# Mutating a nanobody against a HIT domain protein

The target is a HIT domain-containing protein from Actinomycetota.

Target sequence: MHRYPQVTVRLNPKWWPGTPGNLLVVPHAHHENLFDLPLDLAEPLHRATRDAAIALKRALDCEGVSTRQHNEPAGHQDVWHYHVHVFPRYTDDGLYGSHGAWASAEEMSAMADRIRSAWPS

Starting nanobody, numbered sequentially: QVQLVESGGGSVQAGGSLRLSCAASGVTGSLLLMGWFRQAPGKQREFVAAISLEKGKTYYADSVKGRFTITRDNAKNTMYLQMDSLKPEDTAVYYCNAQETDEDLRFLHYWGQGTQVTVSS

Here is the predicted structure of the unmutated complex.
């Protein structure tokens, strides 16, 4: 999707149903979760997260943006490689209590094109 | 292609023990995590236990802590779940799970076909 020297932003194939589109901000180096993350990655990750949020606002004209980062199974971590979700929000979108669902290849391609075209310089 | 094969399921009386095995084949890189999930009839799949392959750290759902032990045999690419003090509520299909990240930072999940565990009261 978009690549920085130490971080890549990808479109996640699983979306929360009321908030279609979900970006993953992923460091290139492997760190399991927040507890393992070196502080020298904080700025690169935050910069990519901010750019991703701006791109979502531009591409989707969403009412808000949420970010989530999960640690350990009780914290809902599902992949043992540090990543930040960045996704659109709408009033009454039902996010809490929803389950992620797979997007089709067509939905993925269309969403990726919209977001890529809106990426801040 | 990573493939996971579970074994060791069966029927046992409450208070008994079982040992599940998960053999991984087709592993060409490093797995990040291996774990066990279970699904009882009419319920959603739930987390049971996991072992982080880089650090060897183990995680357990509260419902199984102190009764289940996850271990790994590095030489055989095999993971085990020792289940002691089994209860009727442990009855479920148990699935082995493994994770890796590819060179494009895509998160890949692999699932076994499942093994039935039945605990009679």
């Amino acid at each position: 999707m978009h690549r920085y020297p130490q971080v890549t932003v990808r479109l996640n194939p699983k979306w929360w149903p009321g908030t279609p589109g979900n970006l993953l901000v992923v460091p290139h180096a492997h760190h399991e979760n927040l507890f393992d993350l070196p502080l020298d990655l904080a700025e690169p990750l935050h910069r990519a997260t901010r750019d991703a949020a701006i791109a979502l606002k531009r591409a989707l004209d969403c009412e808000g943006v949420s970010t989530r980062q999960h640690n350990e199974p009780a914290g809902h971590q599902d992949v043992w490689h540090y990543h930040v979700h960045v996704f659109p929000r709408y009033t009454d979108d039902g996010l809490y209590g929803s389950h992620g669902a797979w997007a089709s290849a067509e939905e993925m391609s269309a969403m990726a094109d919209r977001i890529r075209s809106a990426w801040p310089s | 292609q990573v493939q996971l094969v579970e074994s060791g399921g069966g029927s046992v009386q409450a208070g008994g023990s079982l040992r599940l095995s998960c053999a991984a084949s087709g592993v060409t890189g490093s797995l990040l995590l291996m774990g066990w999930f279970r699904q009882a009839p009419g319920k959603q799949r739930e987390f049971v236990a996991a072992i982080s392959l880089e650090k060897g750290k183990t995680y357990y759902a509260d419902s199984v802590k102190g009764r289940f032990t996850i271990t790994r045999d590095n030489a055989k690419n095999t993971m085990y779940l020792q289940m002691d003090s089994l209860k009727p509520e442990d009855t479920a299909v148990y699935y082995c799970n493994a994770q890796e990240t590819d060179e494009d930072l895509r998160f890949l999940h692999y699932w076994g076909q499942g093994t039935q565990v039945t605990v009679s009261s």

All structures and binding outcomes here are computational predictions, and none has been measured.

## 1. What does aspartate in place of the nanobody's Glu54 do?

Predicted binding is stronger, and the mutation stays. In CDR2, Glu54 only grazes the target's His30 and Glu32. The shorter aspartate rests against His30, and neighbouring Lys55 gains a backbone hydrogen bond with target Glu32. These gains may outweigh having the negative Asp54 near that same glutamate.

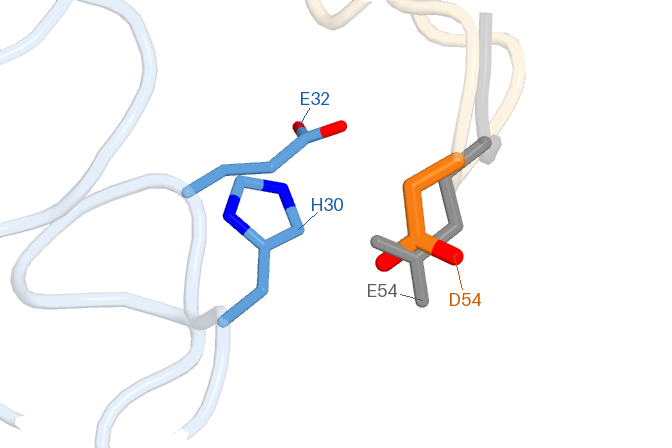
Aspartate (orange) in place of Glu54 (gray), with target His30 and Glu32 in blue. These views use one predicted model apiece and draw its polar contacts as dashes; some don't hold up in repeat predictions, and the text doesn't count them.

## 2. How does tyrosine in place of Leu33 fare?

It scores below the best design so far, so leucine stays. Both side chains reach from CDR1 to target Trp80, and the ring finds no new partner. Other contacts shift, with nanobody Lys55 and Leu105 losing backbone hydrogen bonds, but no clear cause emerges.

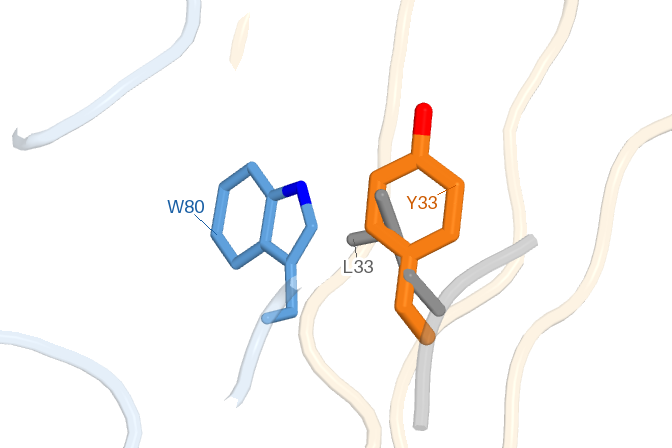
Tyrosine in place of Leu33, beside target Trp80.

## 3. What about aspartate in place of Leu32, tyrosine in place of Leu33 and arginine in place of Glu100?

This mutant outperforms the best design so far in silico, and all three mutations carry forward. Leu32 leans on target Trp80, whereas Asp32 touches and hydrogen-bonds to target His30. Tyr33 lies against Trp80, and Arg100 in CDR3 makes no lasting contact. Nanobody Lys55 and Lys57 gain salt bridges to target Asp36 and Glu72.

Since tyrosine alone underperforms, the gain probably depends on one or both of its companions.

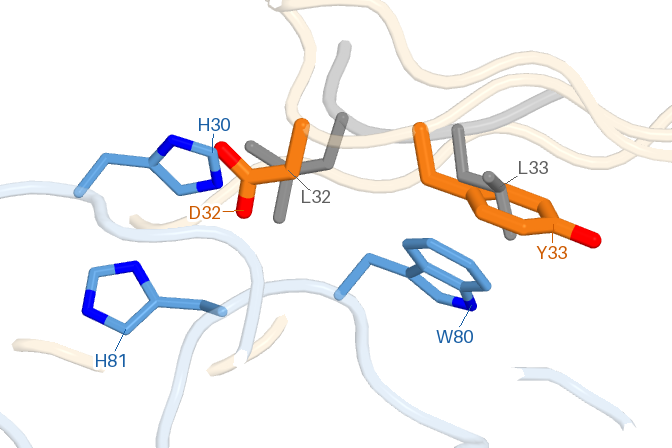
Aspartate and tyrosine in place of Leu32 and Leu33, with target His30, Trp80 and His81.

## 4. What comes of lysine in place of Asp32, proline in place of Gly56 and asparagine in place of Asp104?

The modelled interaction gets weaker. Lys32 touches target His30 without aspartate's hydrogen bond, although nanobody Asp54 picks one up. Position 56 still has no steady contact, and 104 still just brushes target Arg10. The charge reversal or a proline-stiffened CDR2 could be responsible.

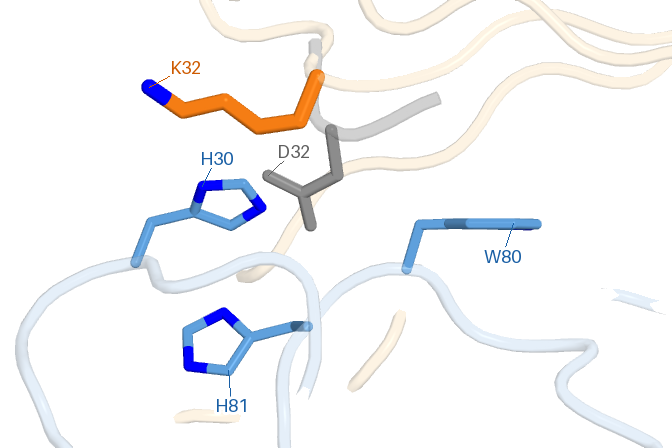
Lysine in place of Asp32, with target His30, Trp80 and His81.

## 5. Does tyrosine in place of Lys55 change anything?

Yes, predicted binding is much weaker. Lys55 forms a salt bridge with target Asp36. Tyrosine reaches the same residue but is neutral, which suggests that this acidic spot rewards positive charge more than simple contact.

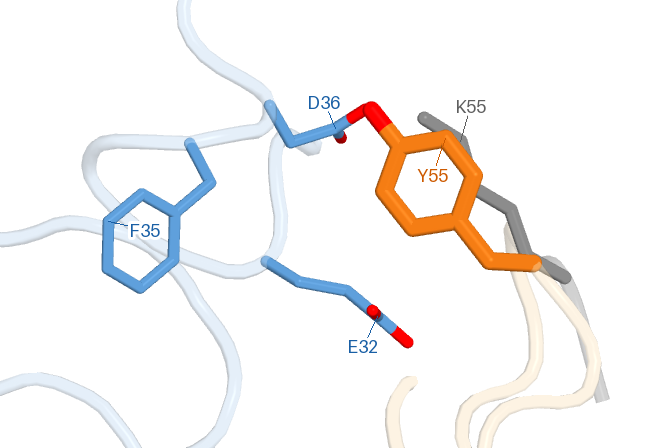
Tyrosine in place of Lys55, near target Glu32, Phe35 and Asp36.

## 6. What happens with phenylalanine in place of Leu105?

The mutant scores about level with the best design so far, and leucine is kept. Either CDR3 residue nestles against target Thr8, Val26 and His28 and makes a backbone hydrogen bond with Arg10. The patch appears to accept a larger hydrophobic group without rewarding it.

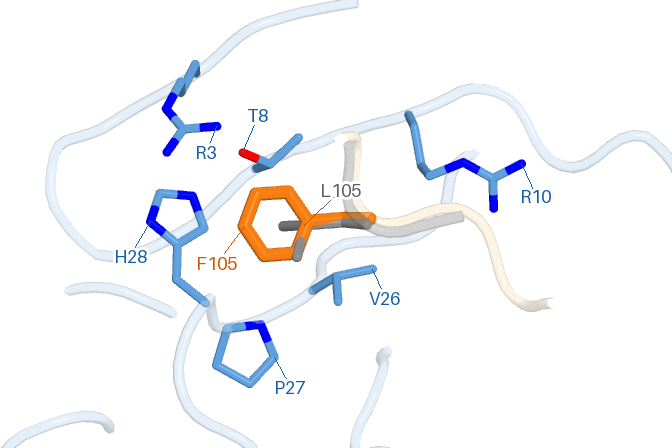
Phenylalanine in place of Leu105, with target Thr8, Arg10, Val26 and His28.

## 7. How about asparagine in place of Asp32, tryptophan in place of Tyr33 and alanine in place of Lys57?

The combination underperforms in silico. Trp33 touches target Pro73 as well as Trp80, but Asn32 lacks the hydrogen bond to target His30, and Ala57 gives up the salt bridge to target Glu72. The polar losses plausibly outweigh the added packing.

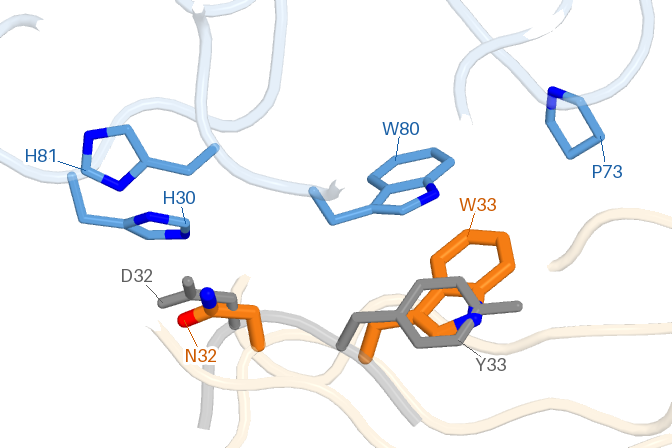
Asparagine and tryptophan in place of Asp32 and Tyr33, with target His30, Pro73 and Trp80.

## 8. What does leucine in place of Phe107 do?

The modelled interaction gets far weaker. This CDR3 ring sits among target Leu24, Val26, Val79, His81 and His83, of which leucine keeps only Val79 and His81. Both residues are hydrophobic, so the ring's size and flat shape probably matter for filling this pocket.

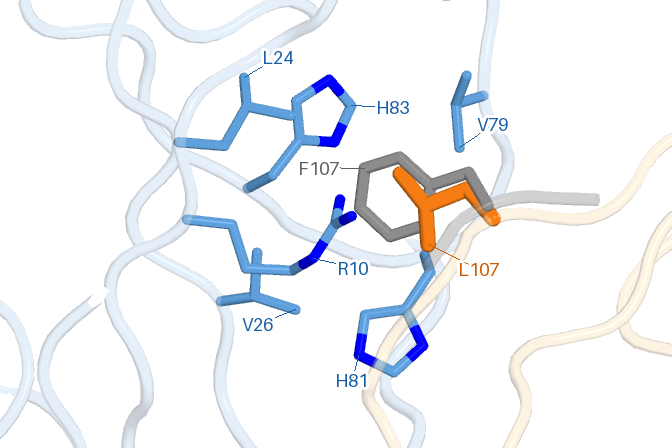
Leucine in place of Phe107, among target Leu24, Val26, Val79, His81 and His83.

## 9. What follows from tryptophan in place of Tyr33, serine in place of Tyr59 and leucine in place of Phe107?

Predicted binding is weaker. In CDR2, Tyr59 hydrogen-bonds to target Glu72 and lies against Glu72, Pro73 and Trp80, all of which serine loses. Trp33 stays on target Trp80, while Leu107 misses target Leu24. Leucine keeps more of the pocket here than as a lone mutation, which may partly explain the milder drop.

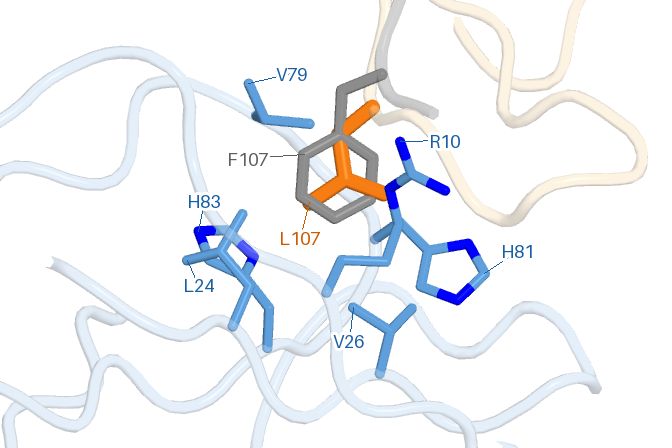
Leucine in place of Phe107 in the combined mutant, with target Leu24, Val26, Val79, His81 and His83.

## 10. How do proline in place of Asp32, phenylalanine in place of Tyr33 and glycine in place of Tyr59 fare?

Together they score far below the best design so far. Phe33 still meets target Trp80, but Pro32 makes no hydrogen bond to target His30, and Gly59 loses all of tyrosine's contacts. The salt bridge from Lys57 to target Glu72 also goes. Proline and glycine may disturb the loops too, so no single mutation can be blamed.

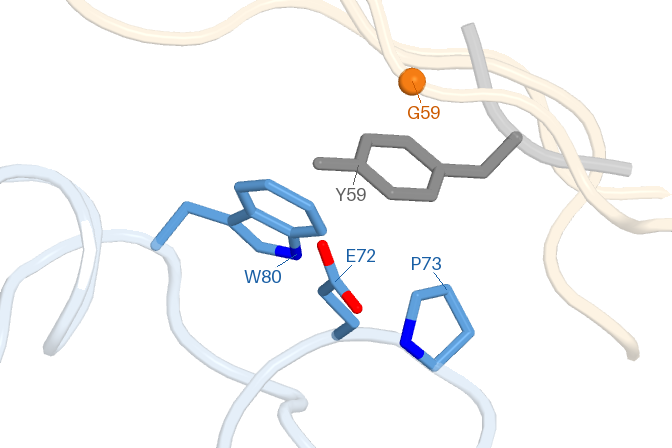
Glycine in place of Tyr59, with target Glu72, Pro73 and Trp80.

## 11. What about aspartate in place of Tyr59?

It underperforms by a wide margin in silico. Aspartate touches target Pro73 but loses Trp80, and sets a negative charge beside Glu72, where tyrosine offers a hydrogen bond. Repulsion probably compounds the loss of the ring.

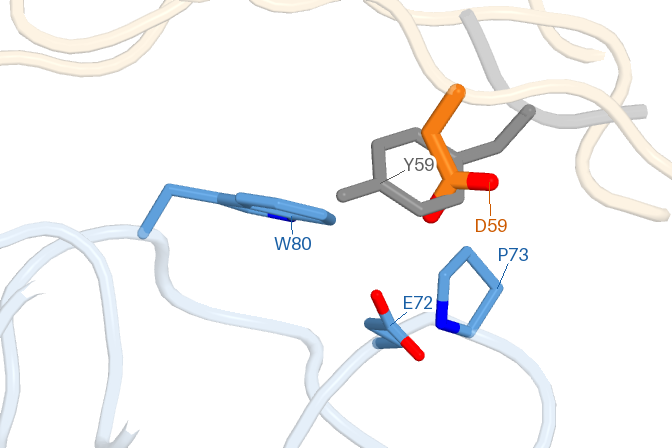
Aspartate in place of Tyr59, with target Glu72, Pro73 and Trp80.

## 12. What happens with threonine in place of Asp32, asparagine in place of Thr101 and tryptophan in place of Phe107?

Predicted binding is far weaker. Thr32 loses the hydrogen bond to target His30, while Asn101 in CDR3 preserves threonine's bond to target His81. Trp107 occupies the pocket without touching His81, and nearby Leu105 slips off target Thr8. Tryptophan may be too bulky, though its effect is not isolated.

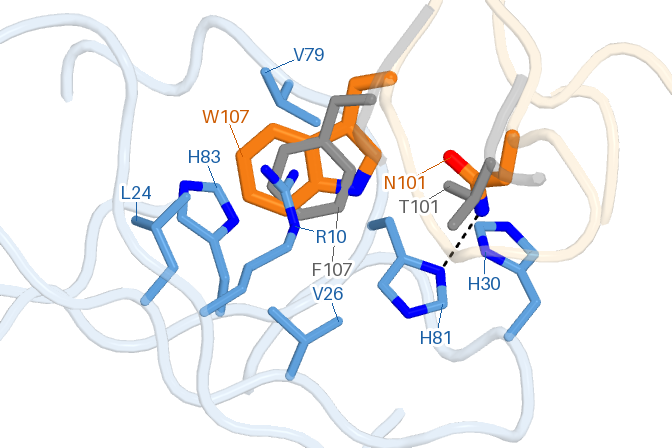
Asparagine and tryptophan in place of Thr101 and Phe107, with target Leu24, Val26, Val79, His81 and His83.

## 13. What comes of arginine in place of Tyr33, phenylalanine in place of Tyr59 and proline in place of Leu105?

The mutant scores far below the best design so far. The replaced tyrosines both touch target Trp80, and Leu105 makes a backbone hydrogen bond with target Arg10. The mutant cannot be placed reliably on the target, so there are no new contacts to explain the result.

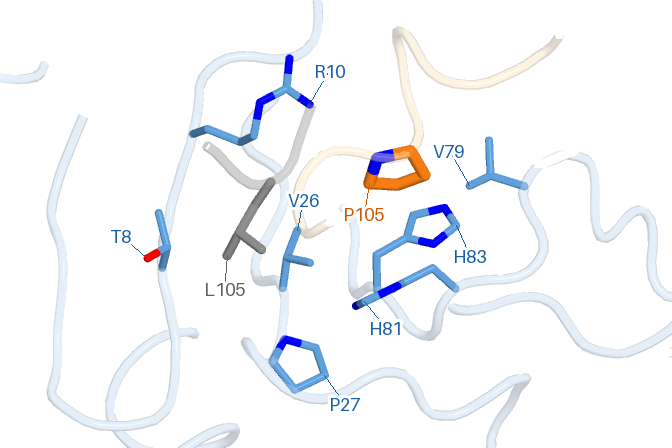
Proline in place of Leu105, overlaid on the earlier design's pose, near target Thr8, Arg10 and Val26.

## 14. How does asparagine in place of Tyr59 fare?

The modelled interaction gets weaker. Asparagine holds on to target Pro73 and Trp80 but loses Glu72, and the salt bridge from nanobody Lys57 moves from there to target Glu32. The penalty is smaller than aspartate's, perhaps because a neutral amide avoids repulsion and here keeps more packing.

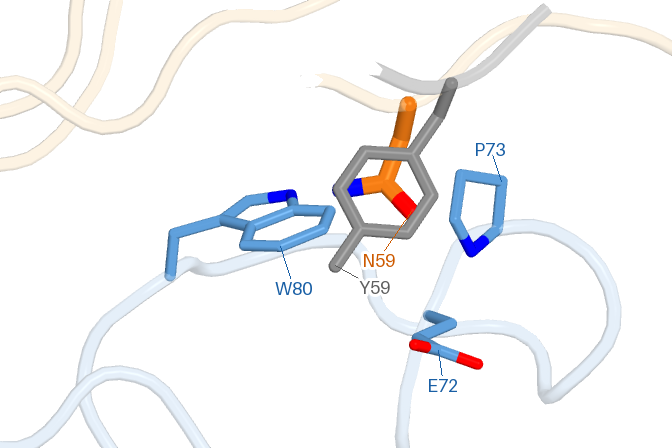
Asparagine in place of Tyr59, with target Glu72, Pro73 and Trp80.

## 15. What about lysine in place of Asp32, glutamate in place of Asp54 and valine in place of Thr101?

This set underperforms in silico. Lys32 and Val101 still touch target His30 and His81, respectively, but neither hydrogen bond survives. Glu54 avoids aspartate's close approach to target Asp36 and only skims His30. Any relief from repulsion seems too small to cover the losses.

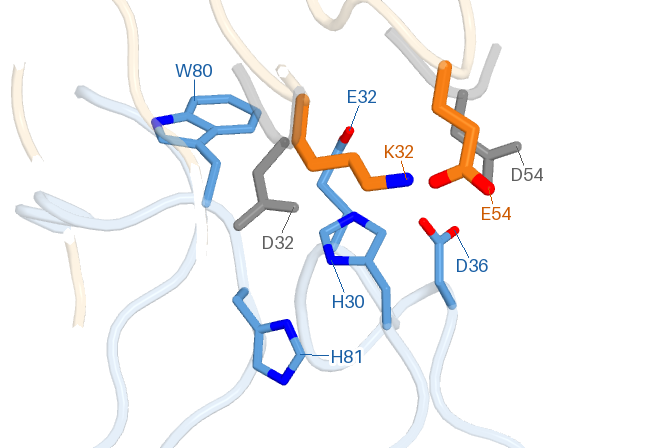
Lysine and glutamate in place of Asp32 and Asp54, with target His30, Glu32 and Asp36.

## 16. What does valine in place of Thr101 do alone?

Predicted binding is weaker. Valine resembles threonine in shape but lacks the hydroxyl, so it touches target His81 without hydrogen-bonding. Nanobody Phe107 also loses touch with His81, and Asp32 loses its bond to target His30. The hydroxyl may help organize the surrounding interface.

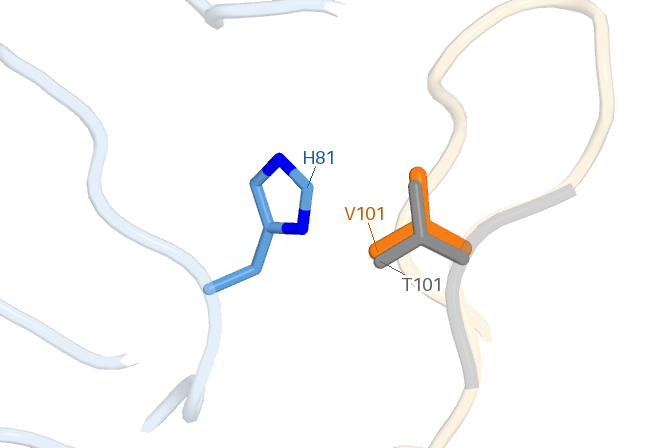
Valine in place of Thr101, beside target His81.

## What does this target want from a binder?

The best design overall is mutant 3, with aspartate in place of Leu32, tyrosine in place of Leu33, aspartate in place of Glu54 and arginine in place of Glu100. Its predicted binding is far stronger than the starting nanobody's, and its interface is modelled with moderate confidence.

Final sequence: QVQLVESGGGSVQAGGSLRLSCAASGVTGSLDYMGWFRQAPGKQREFVAAISLDKGKTYYADSVKGRFTITRDNAKNTMYLQMDSLKPEDTAVYYCNAQRTDEDLRFLHYWGQGTQVTVSS

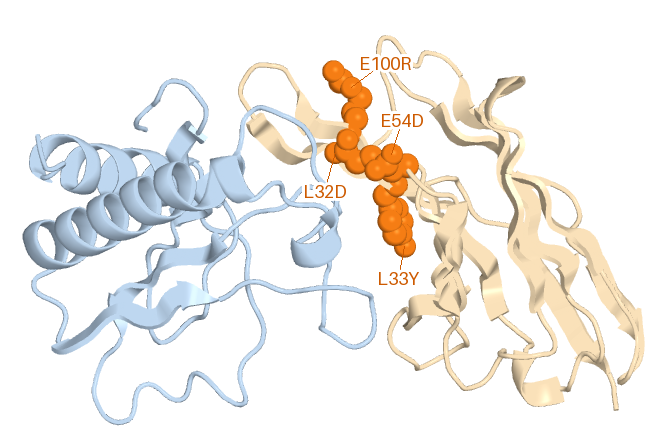
The final complex, with the target pale blue, the nanobody pale orange and the mutated side chains as orange spheres.

The predictions favor two aromatic anchors and a positive charge: phenylalanine at 107 in the target pocket around Leu24, Val26 and Val79, tyrosine at 59 against target Glu72, Pro73 and Trp80, and lysine at 55 opposite target Asp36. A single mutation at each can sharply weaken modelled binding.

Around these, they favor a hydrogen-bonding side chain at 101 for target His81, and aspartate over glutamate at 54. Position 105 accepts leucine or phenylalanine. Support for nanobody Asp32 at target His30, Tyr33 at target Trp80 and Lys57 at target Glu72 comes only from combined mutations, and the role of Arg100 is unresolved.

The predictions argue against shrinking either anchor, putting a negative charge at 59, removing the charge at 55, or trading the hydrogen bond at 101 for hydrophobic contact alone.